# Side-chain replacements in a nanobody against a YlxR family protein

The target is a YlxR family protein from Actinomycetes.

Target sequence: MVIRTCVGCRQRADKSTLVRVVARREGTEWSVLPDARGTLPGRGAYLHPSPECLDLAIRRRAFGRALRVEGRLTTDALGALFAQNQDQST

Starting nanobody, numbered sequentially along the chain: QVQLVESGGGLVQAGGSLRLSCAASERTLSYYNVGWFRQAPGKEREFVAAIYSGDDSTDYADSVKGRFTISRDNNKNTISLQMNSLKPEDTAVYYCAAWLTRAPPRDRSGYFHWGQGTQVTVSS

In silico complex, binder last:
Amino acid sequence: MVIRTCVGCRQRADKSTLVRVVARREGTEWSVLPDARGTLPGRGAYLHPSPECLDLAIRRRAFGRALRVEGRLTTDALGALFAQNQDQST
Amino acid sequence: QVQLVESGGGLVQAGGSLRLSCAASERTLSYYNVGWFRQAPGKEREFVAAIYSGDDSTDYADSVKGRFTISRDNNKNTISLQMNSLKPEDTAVYYCAAWLTRAPPRDRSGYFHWGQGTQVTVSS
Repeated sequence: MVIRTCVGCRQRADKSTLVRVVARREGTEWSVLPDARGTLPGRGAYLHPSPECLDLAIRRRAFGRALRVEGRLTTDALGALFAQNQDQST
Repeated sequence: QVQLVESGGGLVQAGGSLRLSCAASERTLSYYNVGWFRQAPGKEREFVAAIYSGDDSTDYADSVKGRFTISRDNNKNTISLQMNSLKPEDTAVYYCAAWLTRAPPRDRSGYFHWGQGTQVTVSS
């Protein structure tokens, strides 16, 4: 079991329950993108795949610090992916 | 918000073939690990096949290896399951699933998005 800290809620969790994200330069800004397989290069950060943890990470400006990038940063891709699901797990 | 819609189910004779498709509502499916699960009446939903984000590596349940092939078409934001040499025991509702966590698909402990399912019936 490998433990990581969610950059949103700051709780320690099994890495397998977290989403790895990386920064990619897109034009004049950085985009925070998910890395579901964990194979993308670069520095990564981890968070729960929930709107609450995403909002916390944004409000705390955690992505720039954790991913070691400076400048304009967008999390739009994560917001679209983490939008509320109906909790239809079986 | 990702929404998954399965298609391609139907009735087929044993030994036949069928191709299932799963389409996402947006161009977001390429970020996900995606796969197929199935559920026969009175049984638990079971893993069938997965294709992983990034490297598109694949994984299959032992019961379908050599007969089923999962593939991803990022241009159409879809995944497909080609099912050959079908057997009556393959009869089930087949569900498309997508997940962003690193949990193994057989564990099902991660956050999964599910489609509504498509019926496959294999007659003798």

All structures and binding effects described here come from computed models of the complex, not from measurement.

## Y to Q at position 31

In the starting design, which is the current lead, Y31 of CDR1 lies against target residues L33, P34 and L81. For Y to Q at this position, predicted binding to the target is lower. The mutant cannot be placed reliably on the target. All of these neighbours are nonpolar, so a flexible, polar amide is probably a poor substitute for a broad ring.

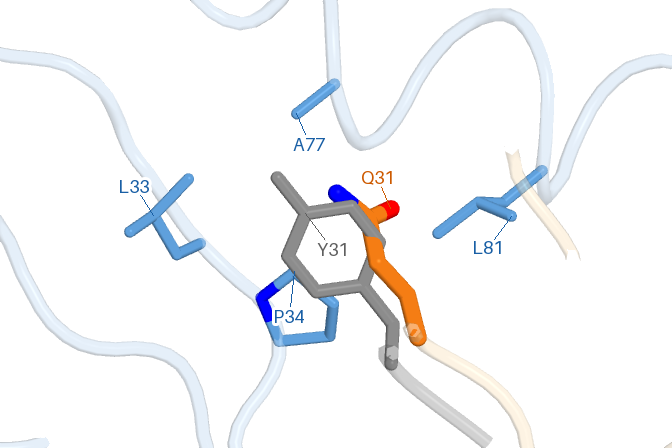
Y to Q at binder position 31, with the old side chain in gray, the new one in orange and target L33, P34, A77 and L81 in blue. Each close-up shows one of several predicted models, with close polar atoms joined by dashes; some don't hold up in repeat predictions, and the text doesn't count them.

## Y to T at position 31

This replacement puts a short, branched side chain where the tyrosine covers target L33, P34 and L81. Against the current lead, the predicted advantage goes to the lead. No dependable binding arrangement emerges, and threonine is likely too short to span the patch.

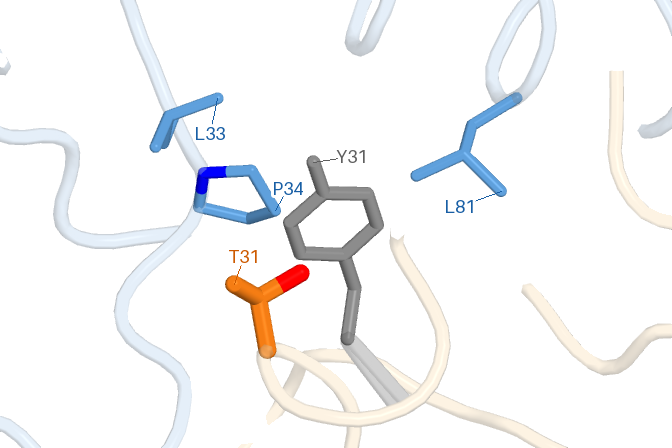
Y to T at binder position 31, with target L33, P34 and L81.

## Y to S at position 111

Binder Y111, in CDR3, rests on target P49. With serine here, the modelled grip on the target neither tightens nor loosens, and the lead is unchanged. Serine still touches P49, and binder R102 gains contact with target S16. The large ring appears to contribute little at this site.

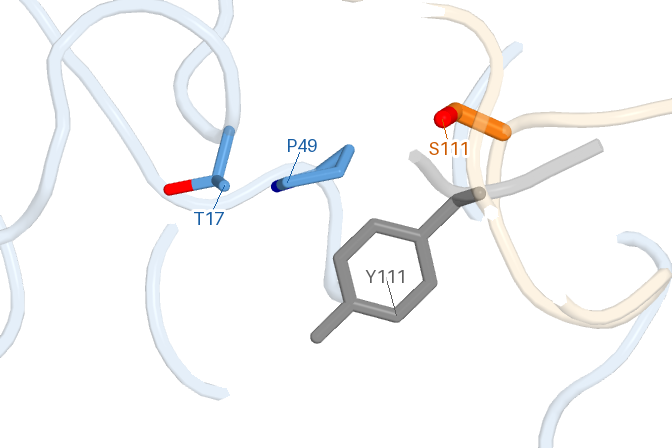
Y to S at binder position 111, with target T17 and P49.

## L to I at position 100

Binder L100, in CDR3, sits among target V19, P34, L81 and F82. If it becomes isoleucine, binding is expected to go down. The model finds no trustworthy position for this mutant. Isoleucine matches leucine in size and hydrophobicity but branches closer to the backbone, which suggests that this nonpolar site is selective about shape.

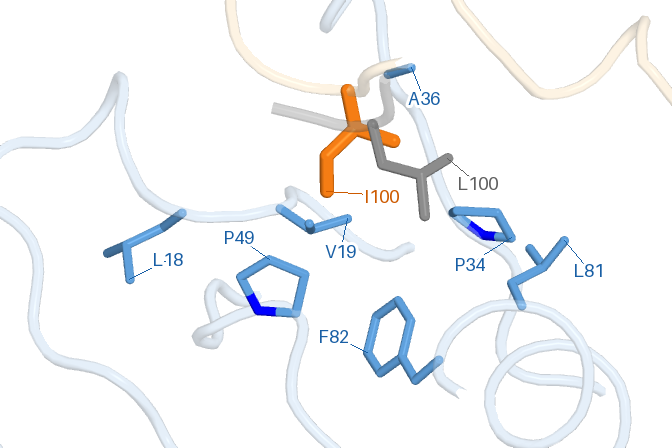
L to I at binder position 100, with the mutant overlaid on the earlier design's pose near target V19, P34, L81 and F82.

## T to I at position 101

The next binder residue, T101, touches target T17 and P49. Replacing it with isoleucine hurts predicted binding and leaves the docking uncertain. Isoleucine keeps threonine's branching but adds bulk and removes the hydroxyl, and either change could be responsible.

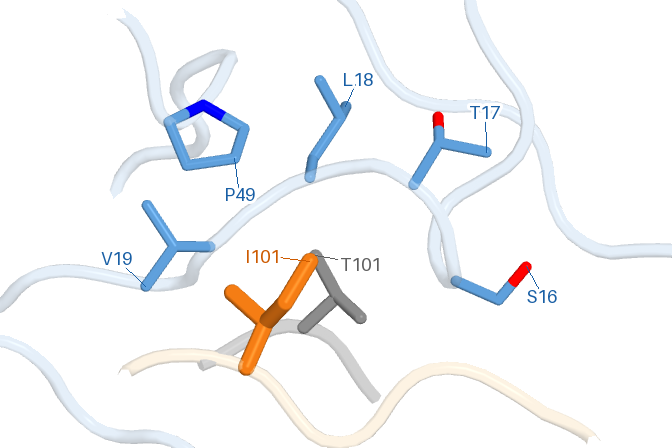
T to I at binder position 101, with target S16, T17, L18, V19 and P49.

## Y to H at position 31

Histidine offers a different ring in place of the tyrosine that meets target L33, P34 and L81. The modelled interface after this replacement is plausibly less stable, and the mutant has no well-defined placement. Taken with glutamine and threonine, this smaller, more polar ring suggests that the patch needs a large hydrophobic face.

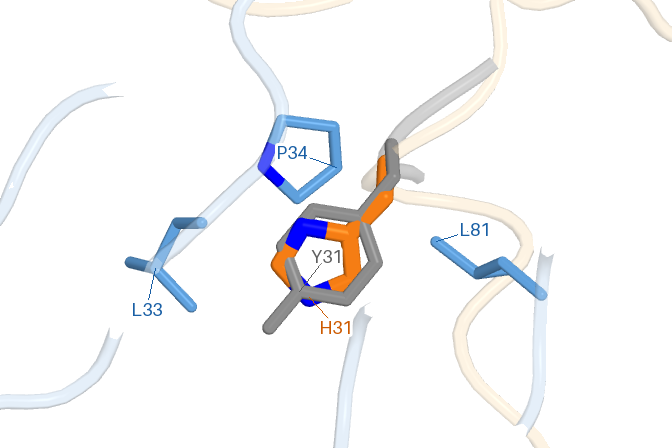
Y to H at binder position 31, with target L33, P34 and L81.

## N to I at position 33

Binder N33, in CDR1, lies against target A36. For isoleucine at this position, computed binding is lower. The prediction does not settle on a reliable complex. Although an alanine might seem to invite a hydrophobic partner, the branched side chain may fit badly, and it lacks the amide's ability to form hydrogen bonds.

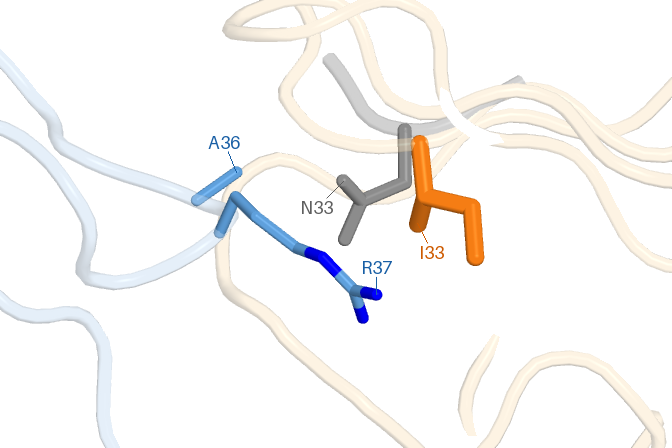
N to I at binder position 33, with the mutant overlaid on the earlier design's pose near target A36 and R37.

## Y to L at position 52

Binder Y52, in CDR2, leans on target R37. Comparing the leucine mutant with the current lead, the lead has the predicted advantage. How the mutant would sit on the target is unclear. An aromatic ring can stack against arginine and interact with its positive charge, an attraction that leucine probably cannot replace.

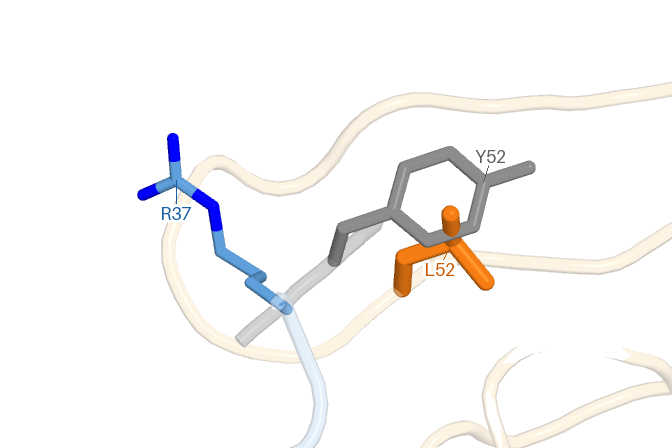
Y to L at binder position 52, with target R37.

## D to P at position 55

Also in CDR2, binder D55 only grazes target R37. With proline here, the predicted grip loosens, and no convincing arrangement is found. So light a contact hardly explains the result. Proline removes a negative charge near the arginine and also restricts the loop's backbone, and either could matter.

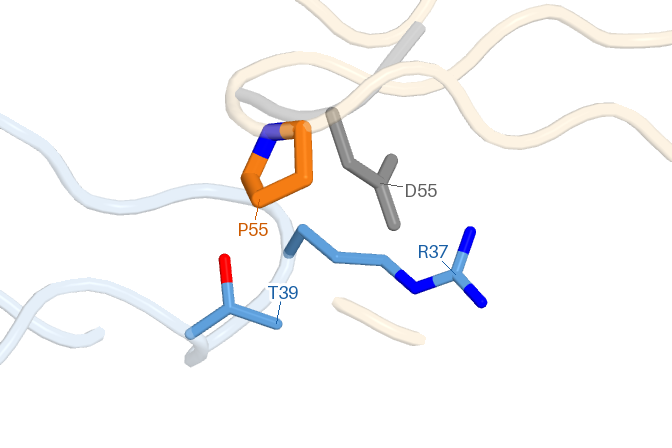
D to P at binder position 55, with target R37 and T39.

## R to S at position 102

Binder R102, in CDR3, makes a backbone-to-backbone hydrogen bond with target S16, while its positive charge sits close to that of target K15. If it becomes serine, binding is predicted to go up, and this mutant becomes the current lead.

S102 only brushes target K15, S16 and L18. Since it makes so little contact, the benefit probably comes from removing the repulsion between like charges.

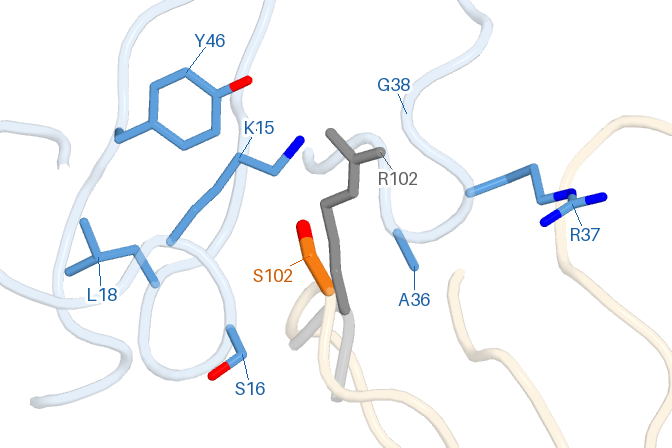
R to S at binder position 102, with nearby target residues including K15, S16 and L18.

## Y to I at position 32

In the lead carrying S102, Y32 of CDR1 rests against target L81. Replacing it with isoleucine hurts computed binding.

I32 still reaches L81, but the nanobody shifts on the target. Binder V2 and F112 now meet L81, F112 also meets target N85, and binder Y111 leaves target P49. The added contacts do not bring a better result, perhaps because a flat ring at position 32 seats the binder better than a branched chain does.

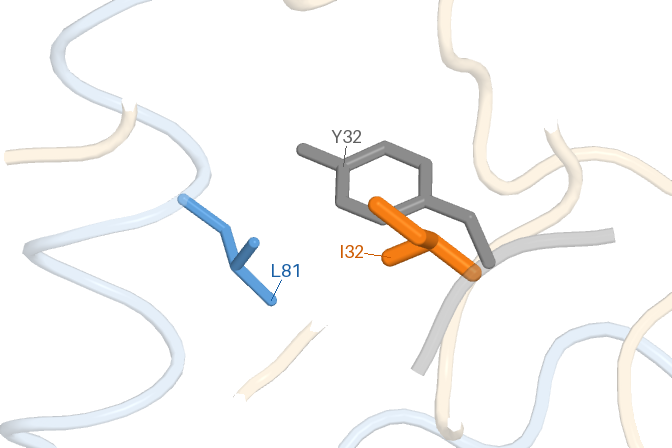
Y to I at binder position 32, with target L81.

## S to D at position 102

Binder S102 is in faint contact with target K15, S16 and L18. With aspartate here, the modelled interface is plausibly as stable as before, so the lead keeps serine.

D102 lies against K15 and forms a salt bridge with it. However, a salt bridge that the current lead has between binder D55 and target R37 disappears, and the two effects may cancel. Across arginine, serine and aspartate, avoiding a positive charge seems to matter more than supplying a negative one.

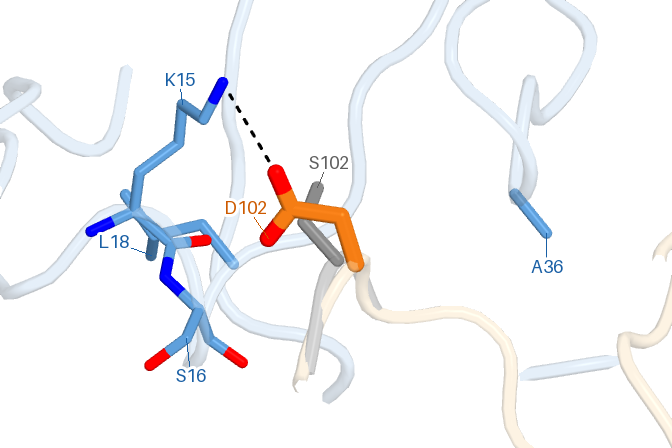
S to D at binder position 102, with target K15, S16, L18 and A36.

## F to L at position 112

Binder F112, in CDR3, has no consistent contact with the target. For F to L at this position, predicted binding is higher, and the mutant takes over as the current lead, carrying both S102 and L112.

The nanobody repositions, and L112 settles against target F82. Binder Y32 and H113 each gain a hydrogen bond to the backbone of target L81, while binder Y111 loses touch with target P49. The smaller leucine may let the binder sit more snugly against the helix bearing L81 and F82, so the gain could owe as much to the new seating as to leucine's own contact.

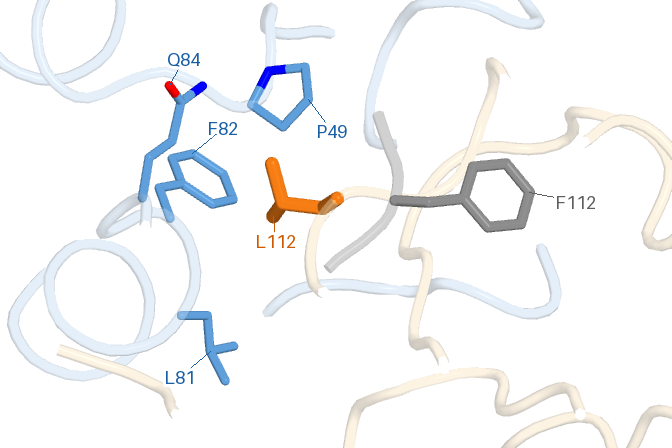
F to L at binder position 112, with the old binder overlaid on the new pose near target P49, L81, F82 and Q84.

## D to H at position 55

In the current lead, binder D55 lies along target R37 and forms a salt bridge with it. Between the histidine mutant and the lead, the predicted advantage goes to the lead by a wide margin.

H55 still touches R37 and hydrogen-bonds to it, but the salt bridge is gone. A largely neutral partner seems unable to stand in for the negative charge. This reading also fits the proline mutant, which lacks that charge too.

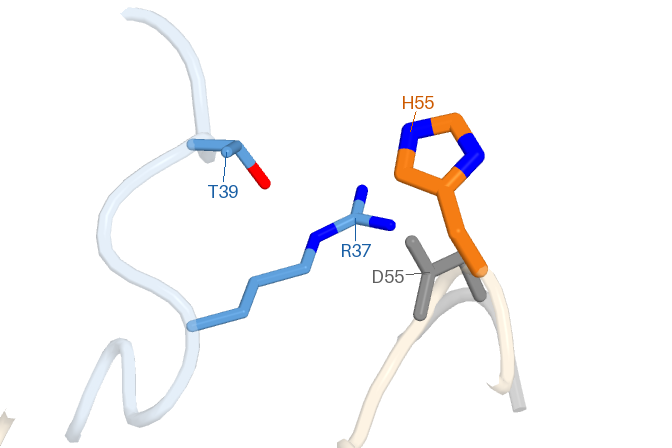
D to H at binder position 55, with target R37 and T39.

## L to S at position 100

Binder L100 now nestles against target V19, P34 and F82. With serine in its place, the modelled grip loosens sharply, and the mutant cannot be docked with any certainty. A small polar side chain would leave this hydrophobic site mostly unfilled. Together with the isoleucine result, this suggests a need for both nonpolar bulk and a shape like leucine's.

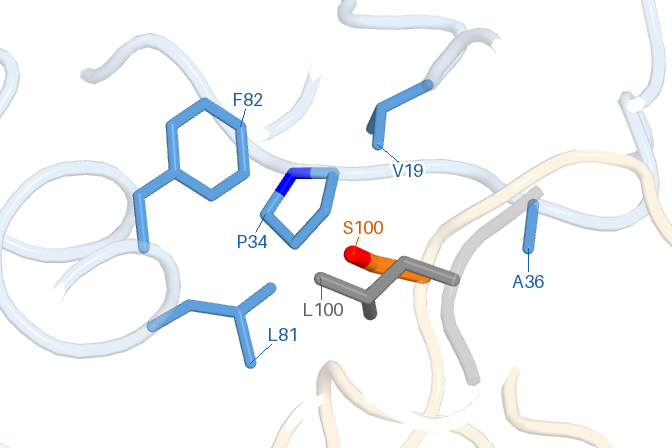
L to S at binder position 100, with target V19, P34, A36, L81 and F82.

## Y to F at position 32

Binder Y32 rests on target L81 and hydrogen-bonds to its backbone. If it becomes phenylalanine, binding is expected to go up. This mutant becomes the current lead, adding F32 to S102 and L112.

F32 keeps the contact with L81 but loses the hydrogen bond, while binder V2 and T28 now also close in on L81. Removing the hydroxyl may let a more complete nonpolar cluster form around that leucine. Since isoleucine fared worse than tyrosine in an earlier lead, the ring appears to be the useful part.

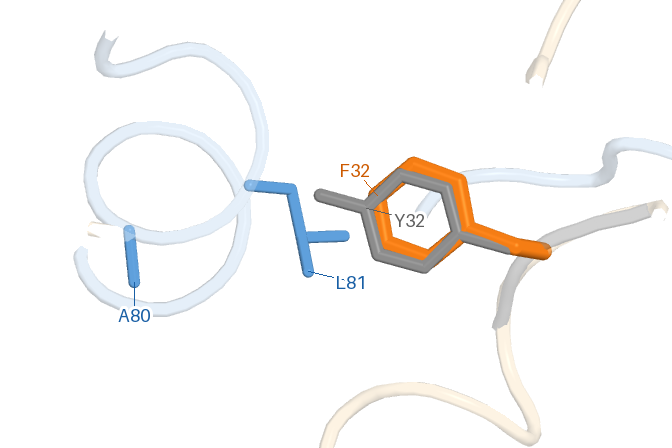
Y to F at binder position 32, with target A80 and L81.

## T to D at position 101

In the current lead, binder T101 hydrogen-bonds to the backbone of target S16 and touches target T17 and L18. Replacing it with aspartate greatly hurts predicted binding, and no reliable complex emerges. A charged group may be costly to bury so close to the target's backbone. With isoleucine also unfavorable, the site seems to prefer a compact, neutral residue with a hydroxyl.

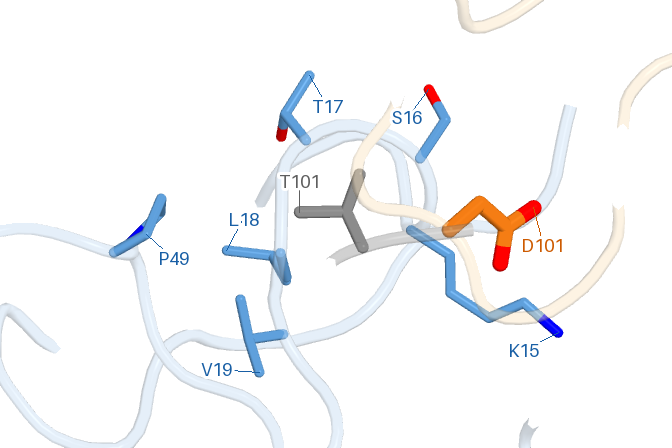
T to D at binder position 101, with nearby target residues including S16, T17 and L18.

## What this target wants from a binder

The best design carries Y to F at position 32, R to S at position 102 and F to L at position 112. Its predicted binding is far better than that of the starting nanobody, and its interface is modelled with confidence.

Final sequence: QVQLVESGGGLVQAGGSLRLSCAASERTLSYFNVGWFRQAPGKEREFVAAIYSGDDSTDYADSVKGRFTISRDNNKNTISLQMNSLKPEDTAVYYCAAWLTSAPPRDRSGYLHWGQGTQVTVSS

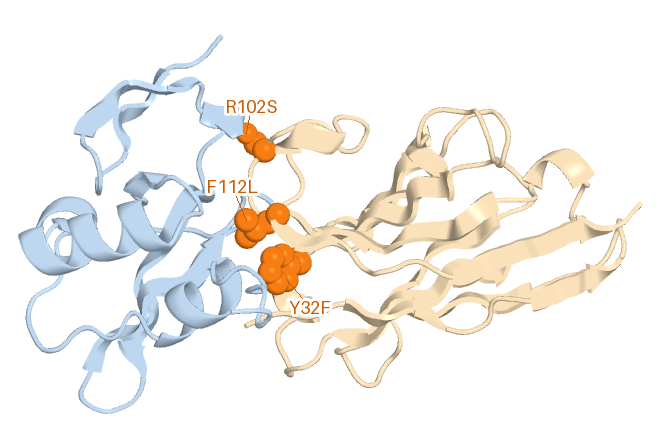
The whole final complex, with the target in pale blue, the binder in pale orange and the side chains that differ from the start as orange spheres.

The predictions favor close hydrophobic coverage of target V19, L33, P34, L81 and F82. On the binder, that means a large aromatic at position 31, where tyrosine beats every alternative tried, a ring at 32, preferably phenylalanine, and leucine at both 100 and 112. Binder V2, T28 and H113 also engage target L81, although they are not tested by replacement.

At target R37, the predictions favor an aromatic ring at binder position 52 and a negative charge at 55, with the untested S57 adding a hydrogen bond. They also favor keeping the compact polar residues N33 and T101 on the binder, which in the final model hydrogen-bond to the backbone of target A36 and S16, respectively. Near target K15, serine and aspartate serve about equally at binder position 102. Binder position 111 tolerates serine in the starting design and seems to matter little.

The changes to avoid, on these predictions, are a smaller or more polar side chain at binder position 31 or 100, isoleucine at 32, 33, 100 or 101, and a charge at 101. The models likewise disfavor losing the ring or the acid that faces target R37, and placing a positive charge beside target K15.